Student: The target is inositol-phosphate phosphatase from a Betaproteobacteria bacterium: MASITSRYIVAQKIARKAGELAHDFFIRRRSLAIEAKGAQNYVTQADRTVEQLIFDELRREFPSDALLGEESASSFTASEDRVWVIDPVDGTHNFLRGARYYCVSIAYVEKGRREIGVVFDPEHDELFHAR

The starting minibinder is: MTEEIRISDDLTLTIERRKPRSSSPLGRFFWRFFEFIGRILLDLLFGPDADPDDPEYRRVEEYFRRKQEEARREEEAAQ

The predicted pose of the binder on its target:
């Protein structure tokens, strides 16, 4: 069984990778000159793609852990002892406006206790983490 | 650059930055960035039912409040 320390290290790597992907979407949005009514669809695509990356990486590293994201919340069972809580693009309002403050957030909860928190801000290359 | 903030015996907040922070504002209301990040970290670390009087919660909140104020003063001084 993977340790809290192992989960902590892997979560940081995943948050950076996910944030770099989100940043690529942000840069491409500006260069593509997307019309206002298409901007929401683009942000939704970015959100889903970043979420899928995080899910795929966590499933690969910790196949016994439950994943709770924006869309998968309704399929989560409350009895799970080890749960990841993910917001793949936090601050989508800012992302839609082209503002440079959005982030990726990942938490790990074990037996109801929040054990790990990781937030990556790709615009400023700042990784916030706590255990 | 790495900054570690000991919140309690059981909680340490670490901030890592691989690129030098620019002294220029990245956009209007840059100081609101620390409010945004602080809010997300508080929710992430303590959950939606957090006790705002929890000493750990208040120390994290105070850290980001100080960073927000510092950033706002820097923006004003650059005018």
């Amino acid at each position: 069984m993977a340790s809290i320390t192992s989960r902590y290290i892997v979560a940081q790597k995943i948050a950076r990778k996910a944030g770099e992907l989100a940043h690529d979407f942000f840069i491409r949005r500006r260069s593509l000159a997307i019309e206002a009514k298409g901007a929401q669809n683009y942000v939704t695509q970015a959100d889903r793609t970043v979420e899928q990356l995080i899910f795929d990486e966590l499933r690969r590293e910790f196949p016994s852990d439950a994943l709770l994201g924006e869309e998968s919340a309704s399929s989560f069972t409350a009895s799970e002892d080890r749960v990841w809580v993910i917001d793949p693009v936090d601050g989508t309002h800012n992302f839609l406006r082209g503002a440079r403050y959005y982030c990726v957030s990942i938490a790990y909860v074990e037996k109801g206790r929040r054990e790990i928190g990781v937030v990556f801000d790709p615009e400023h290359d700042e990784l916030f983490h706590a255990r | 650059m790495t900054e570690e903030i000991r919140i309690s015996d059981d909680l340490t907040l670490t901030i890592e930055r691989r690129k030098p922070r620019s002294s220029s504002p990245l956009g209007r209301f840059f100081w609101r960035f620390f409010e945004f990040i602080g809010r997300i970290l508080l929710d992430l670390l303590f959950g939606p039912d957090a006790d705002p009087d929890d000493p750990e919660y208040r120390r994290v909140e105070e850290y980001f409040r100080r960073k927000q104020e510092e950033a706002r003063r820097e923006e004003e001084a650059a005018q």

Tutor: The structures and outcomes here are all model predictions, untested by experiment.

Student: Are the binder swaps F36V and G47Y bad news for binding?

Tutor: Yes, very bad news, as predicted. Binder F36, in the first helix, lies against target D90, G91 and Y101 through C103, while loop residue G47 grazes target R114. The candidate has no reliable pose, so lost aromatic bulk and a crowded loop are only possible causes.

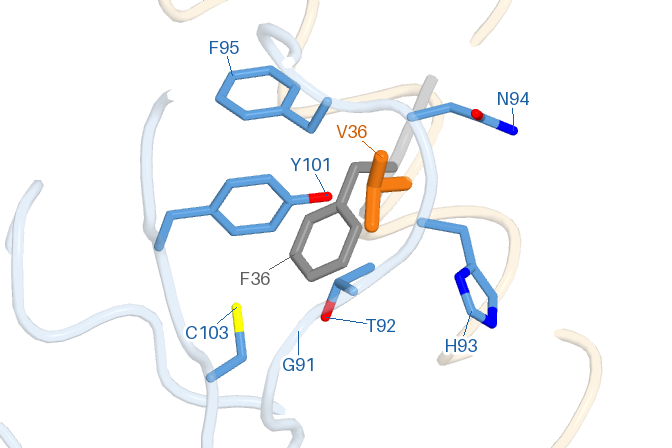
F36V near target G91, Y101 and C103, with the old side chain gray, the new orange and target residues blue. The close-ups each come from a single predicted structure, whose polar contacts are dashed; the text counts only contacts that most of the models share.

Student: What would you expect from F33M and F64Y?

Tutor: Expect weaker binding. Binder M33 still touches target Y101 and H124 but loses D121, perhaps because a flexible chain fills that space less well than a ring. Y64, in the second helix, keeps the contact with target F128.

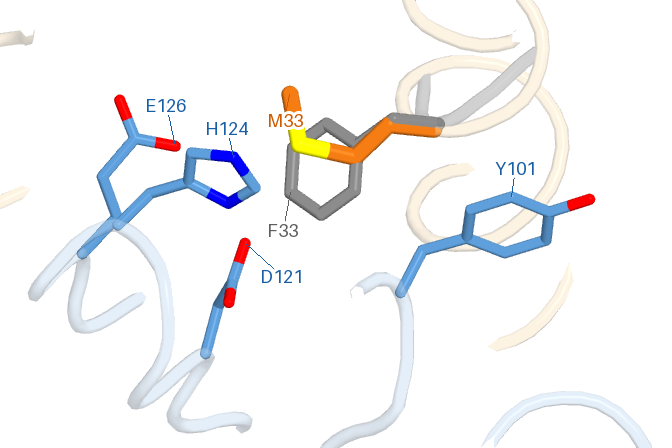
F33M beside target Y101, D121 and H124.

Student: Do R18E and F64K favour binding or disfavour it?

Tutor: They strongly disfavour it in the model, leaving no dependable pose. Binder R18 forms salt bridges with target E20 and D125, which glutamate might repel. Lysine at 64 would replace an aromatic partner of target F128 with a charge.

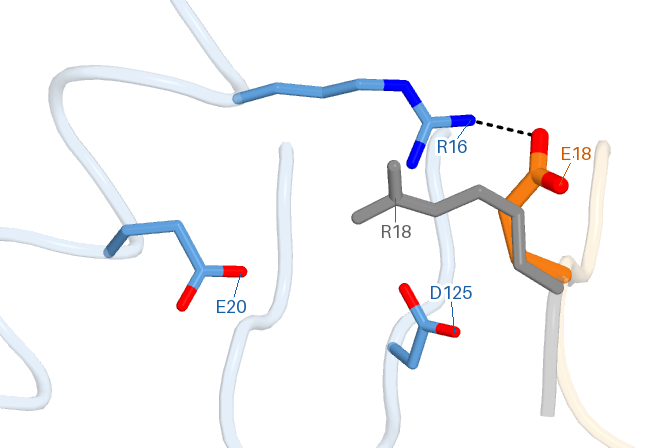
R18E among target R16, E20 and D125.

Student: Do L11F, F33A, F36L and L45P make the binder less effective?

Tutor: Yes, far less, by prediction, and its placement is uncertain. Two rings that cover target Y101 disappear, and proline could distort the helix where binder L45 meets target A130. The swaps' shares can't be separated.

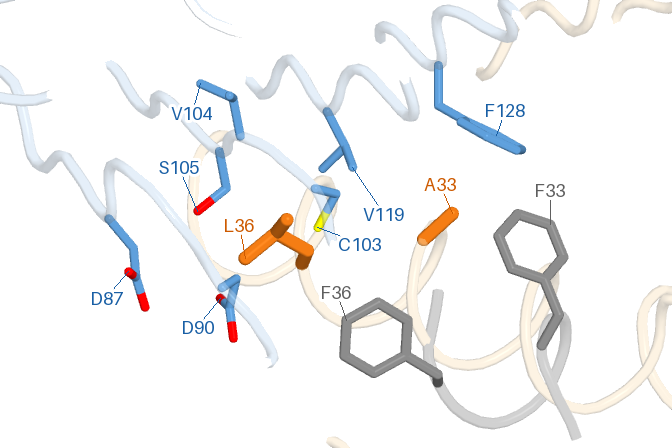
F36L and F33A overlaid on the earlier design's pose, with target D90, C103 and F128.

Student: Gain, loss or no change from R17W, K19R, F36R and I37P?

Tutor: A predicted loss. Binder R36 trades broad packing for a salt bridge to target D90, but W17 gives up one to target E126, and R19 only brushes target D125. P37 loses target C103 and may kink the helix.

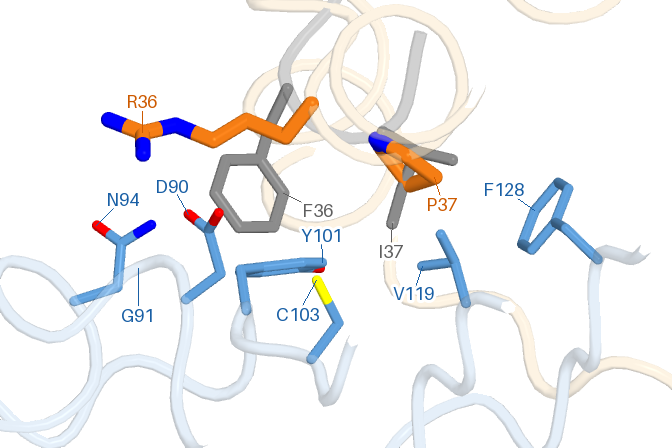
F36R and I37P near target D90, C103 and F128.

Student: Before I order D10F, E16D, L26G and I37Q, do they hurt binding?

Tutor: Yes, predicted binding suffers. The shorter binder D16 keeps its hydrogen bonds but loses the salt bridge to target R16. G26 nearly lets go of target H124, and polar Q37 stops packing against target C103 and F128. Position 10 remains peripheral.

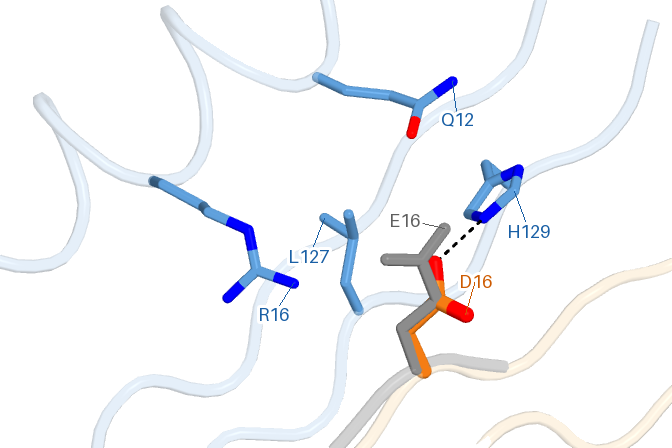
E16D beside target R16, L127 and H129.

Student: Are F36Y and L45F bad news?

Tutor: Yes, the model says so. Binder Y36 hydrogen-bonds to the target backbone at D90 and G91 but loses C103. F45 adds target G117, while neighbouring binder L44 loses target S105. The new contacts apparently don't repay the disturbed packing.

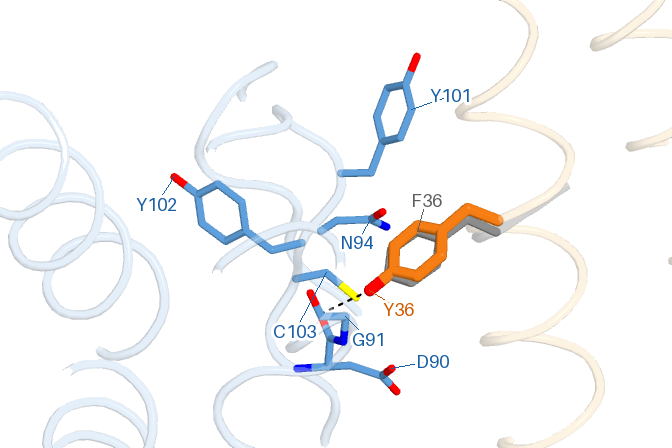
F36Y beside target D90, G91 and C103.

Student: What would you expect from F29Y and L44N?

Tutor: Expect stronger binding, probably. Binder L44 packs against the target strands around S105 and V118. Asparagine there hydrogen-bonds to target S105 and the backbone of I106 and V118, suggesting that the site has polar groups leucine cannot satisfy. Binder Y29 also gains a backbone hydrogen bond with target Y101, so either swap may contribute. Both enter the baseline.

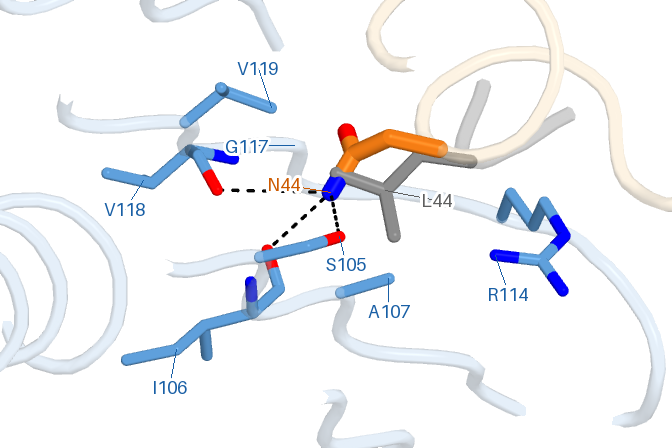
L44N among target S105, I106 and V118.

Student: Do I37L and I40F favour binding?

Tutor: They are predicted to disfavour it. Binder L37 keeps target F128 but loses C103. F40 reaches target D87 and S105 while leaving D90, and binder F36 loses target G91. The ring may be too bulky to leave its neighbours in place.

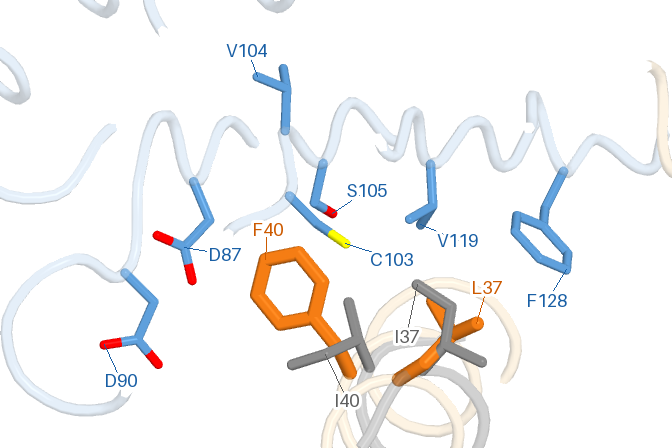
I40F and I37L near target D87, C103 and F128.

Student: Do E16D, L26Y, F30I and D43G make the binder less effective?

Tutor: No, about equally effective in the model, so the baseline stays. Binder Y26 packs against target H124 as I30 leaves it, possibly compensating. D16 again lacks the salt bridge to target R16, which thus seems dispensable here. G43 hardly meets the target.

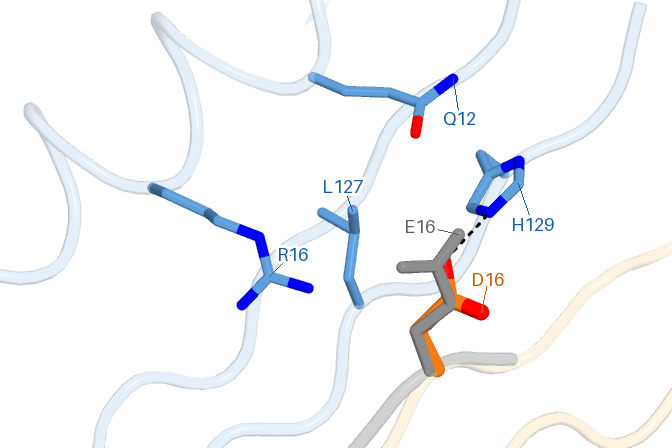
E16D with target Q12, R16 and H129.

Student: Gain, loss or no change from L13V, I37A, F46Y and G47V?

Tutor: A large predicted loss, without a trustworthy pose. Alanine removes most of the binder side chain that touches target C103 and F128. The other three positions make only glancing contacts, though replacing G47 could restrict the loop after the helix.

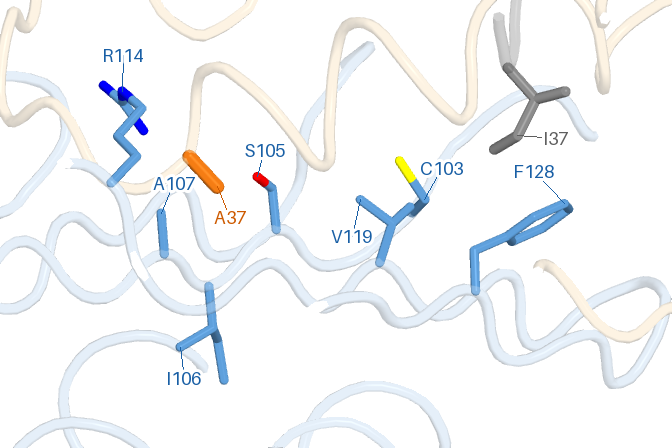
I37A overlaid on the earlier design's pose, near target C103 and F128.

Student: Before I order L11M, L13I, I15L and I40F, do they hurt?

Tutor: Yes, binding is expected to suffer. In the binder's strand, M11 drifts off the target, I13 gains target F128 and L15 adds target E126. F40 now occupies target G91 and Y102, while binder F36 and I37 both lose target C103, again suggesting crowding.

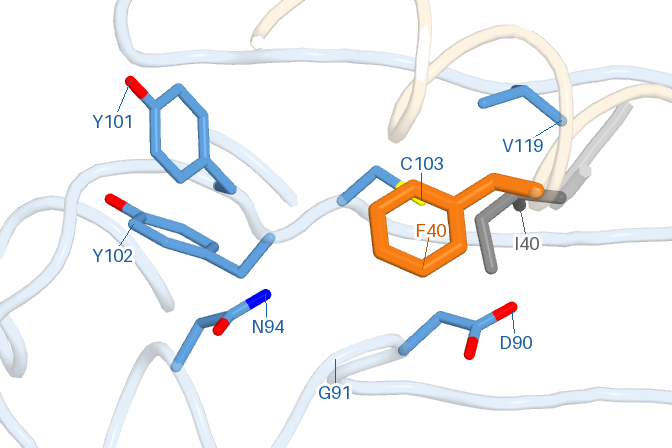
I40F near target G91, Y102 and C103.

Student: Are L41F and G47V bad news?

Tutor: Yes, the prediction is much worse, with no convincing pose. Binder L41 sits against target V119 and F128, where a rigid ring might not fit. But G47 changes too, and it remains an equally fair suspect.

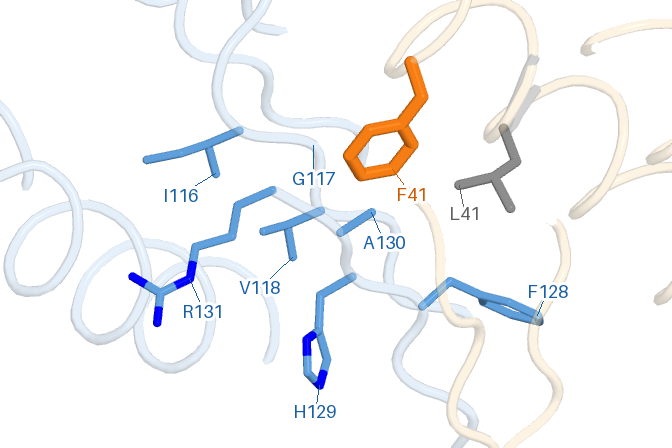
L41F overlaid on the earlier design's pose, beside target V118, F128 and H129.

Student: What would you expect from T14V, F34Y, F36R and L41M?

Tutor: Expect stronger binding, and all four join the baseline. Flexible binder M41 keeps target V119 and F128 and adds G117 and H129. Y34 makes a new contact, hydrogen-bonding to target E126 and packing against F128. V14 preserves the backbone pairing with target H129. R36 bridges to target D90, as it did in the weaker candidate containing I37P, so that bridge alone doesn't decide the outcome.

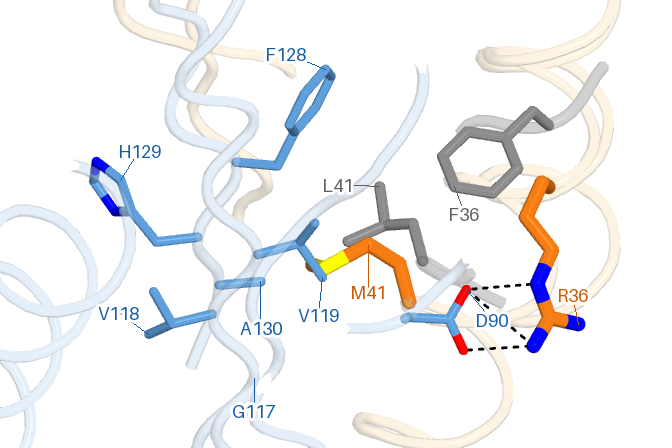
L41M and F36R with target D90, V119, F128 and H129.

Student: Do D10N, L11I, I37A and M41D favour binding?

Tutor: They heavily disfavour it in the prediction, and the pose is unresolved. Aspartate at binder 41 would press a charge against hydrophobic target V119 and F128, while A37 thins the packing nearby. Positions 10 and 11 lie at the interface's fringe.

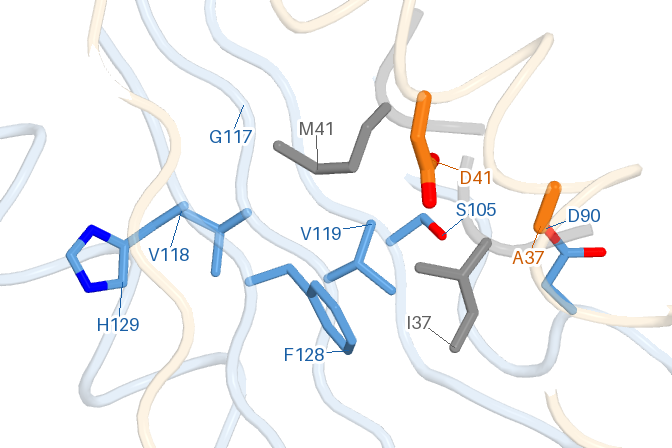
M41D and I37A near target V119 and F128.

Student: Do R17D, R18Y, R28Y and R36H make the binder less effective?

Tutor: Yes, less effective as modelled. Binder D17 turns a salt bridge with target E126 into a pairing of like charges. H36 offers target D90 a hydrogen bond in place of a salt bridge, and Y28 loses target Y101. Y18 gains a hydrogen bond to target R16, apparently too little to compensate.

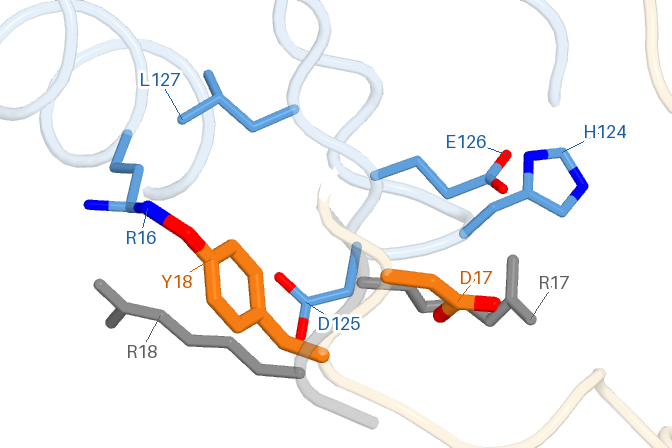
R17D and R18Y beside target R16, D125 and E126.

Student: Gain, loss or no change from F33Q and L45D?

Tutor: A large computed loss. Binder Q33 hydrogen-bonds to target D121 and the Y102 backbone, but loses C103. D45 leaves target A130 for a hydrogen bond to the G117 backbone. Those bonds probably can't repay the lost hydrophobic packing and the cost of stripping water from polar groups.

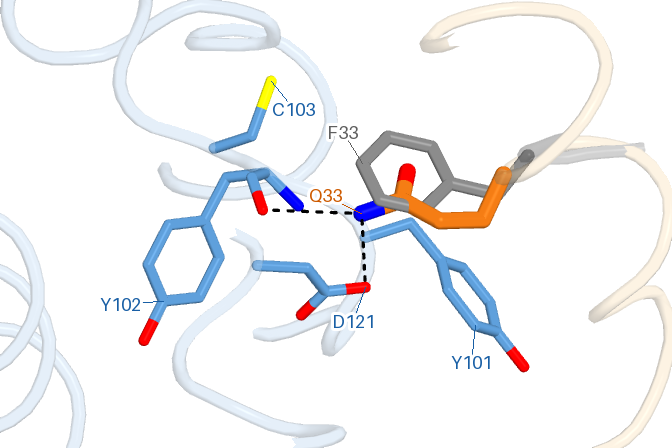
F33Q among target Y101, Y102, C103 and D121.

Student: Before I order I37A and A50G, do they hurt?

Tutor: Yes, predicted binding drops. Binder A37 still touches target F128, position 50 has no steady contact either way, and binder P25 loses a backbone hydrogen bond to target R100. The contacts explain little, though thinner packing or a looser loop is plausible.

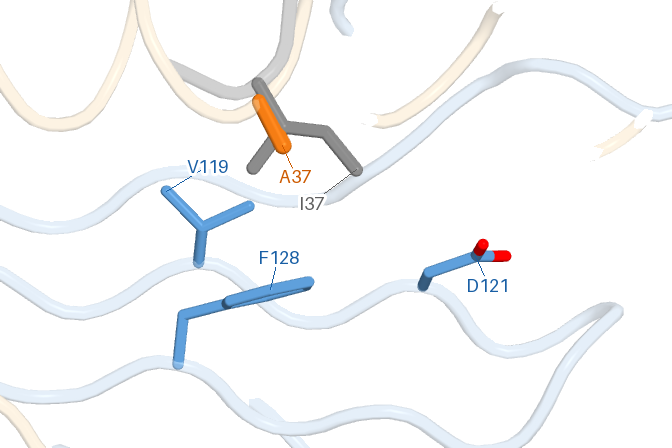
I37A near target V119, D121 and F128.

Student: Are R21Y and R36K bad news?

Tutor: Yes, according to the model. Binder K36 retains the salt bridge to target D90, but Y21 loses the one to target E126, and binder P25 again releases target R100. That points toward the loop, without clearing lysine.

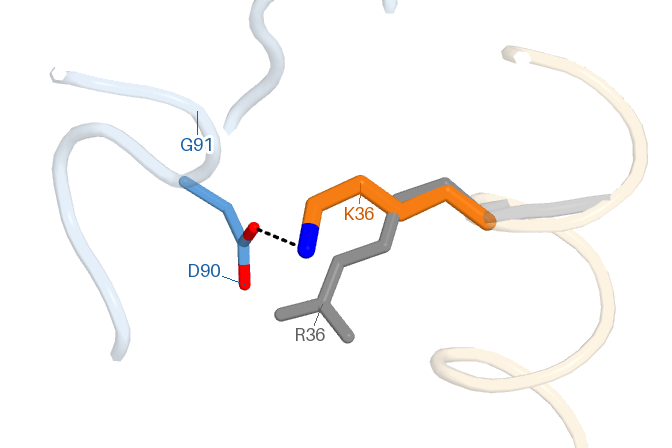
R36K beside target D90 and G91.

Student: Which design comes out best overall?

Tutor: The one carrying T14V, F29Y, F34Y, F36R, L41M and L44N. It has a confidently modelled interface and is predicted to bind far better than the start.

Its sequence is: MTEEIRISDDLTLVIERRKPRSSSPLGRYFWRFYERIGRIMLDNLFGPDADPDDPEYRRVEEYFRRKQEEARREEEAAQ

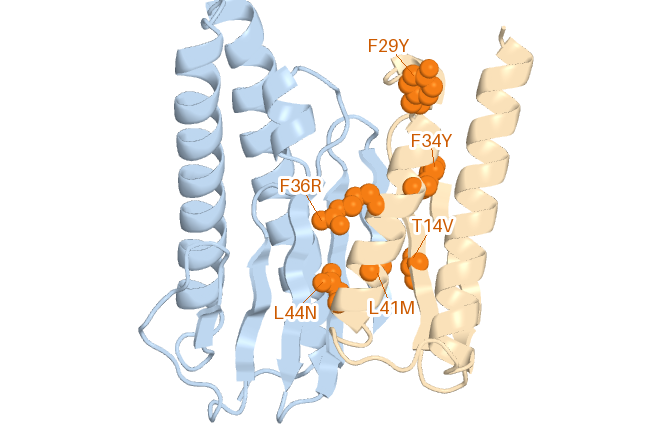
The final complex, target pale blue and binder pale orange, with side chains that differ from the start as orange spheres.

Student: What does this target want from a binder?

Tutor: The predictions favour a strand and a helix working together. Binder residues 12, 14 and 16 pair through their backbones with target R131, H129 and L127. Nearby, they favour arginines at binder 17 and 21 facing target E126.

Along the binder's helix, they favour an aromatic F33 against target Y101 through C103, and hydrophobic I37, I40, M41 and L45 over target V119, F128 and A130. Polar groups seem useful where they have matching partners: binder Y34 with target E126, R36 with target D90, and N44 with target S105. Each arrived with other swaps, so individual credit is uncertain.

The predictions argue against acids at binder 17, 18, 41 and 45, phenylalanine at 40, proline in the helix, and replacing F33, I37 or G47, though these too were always changed in combination. Extra hydrogen bonds alone are no assurance of better predicted binding, especially when packing is lost to make them.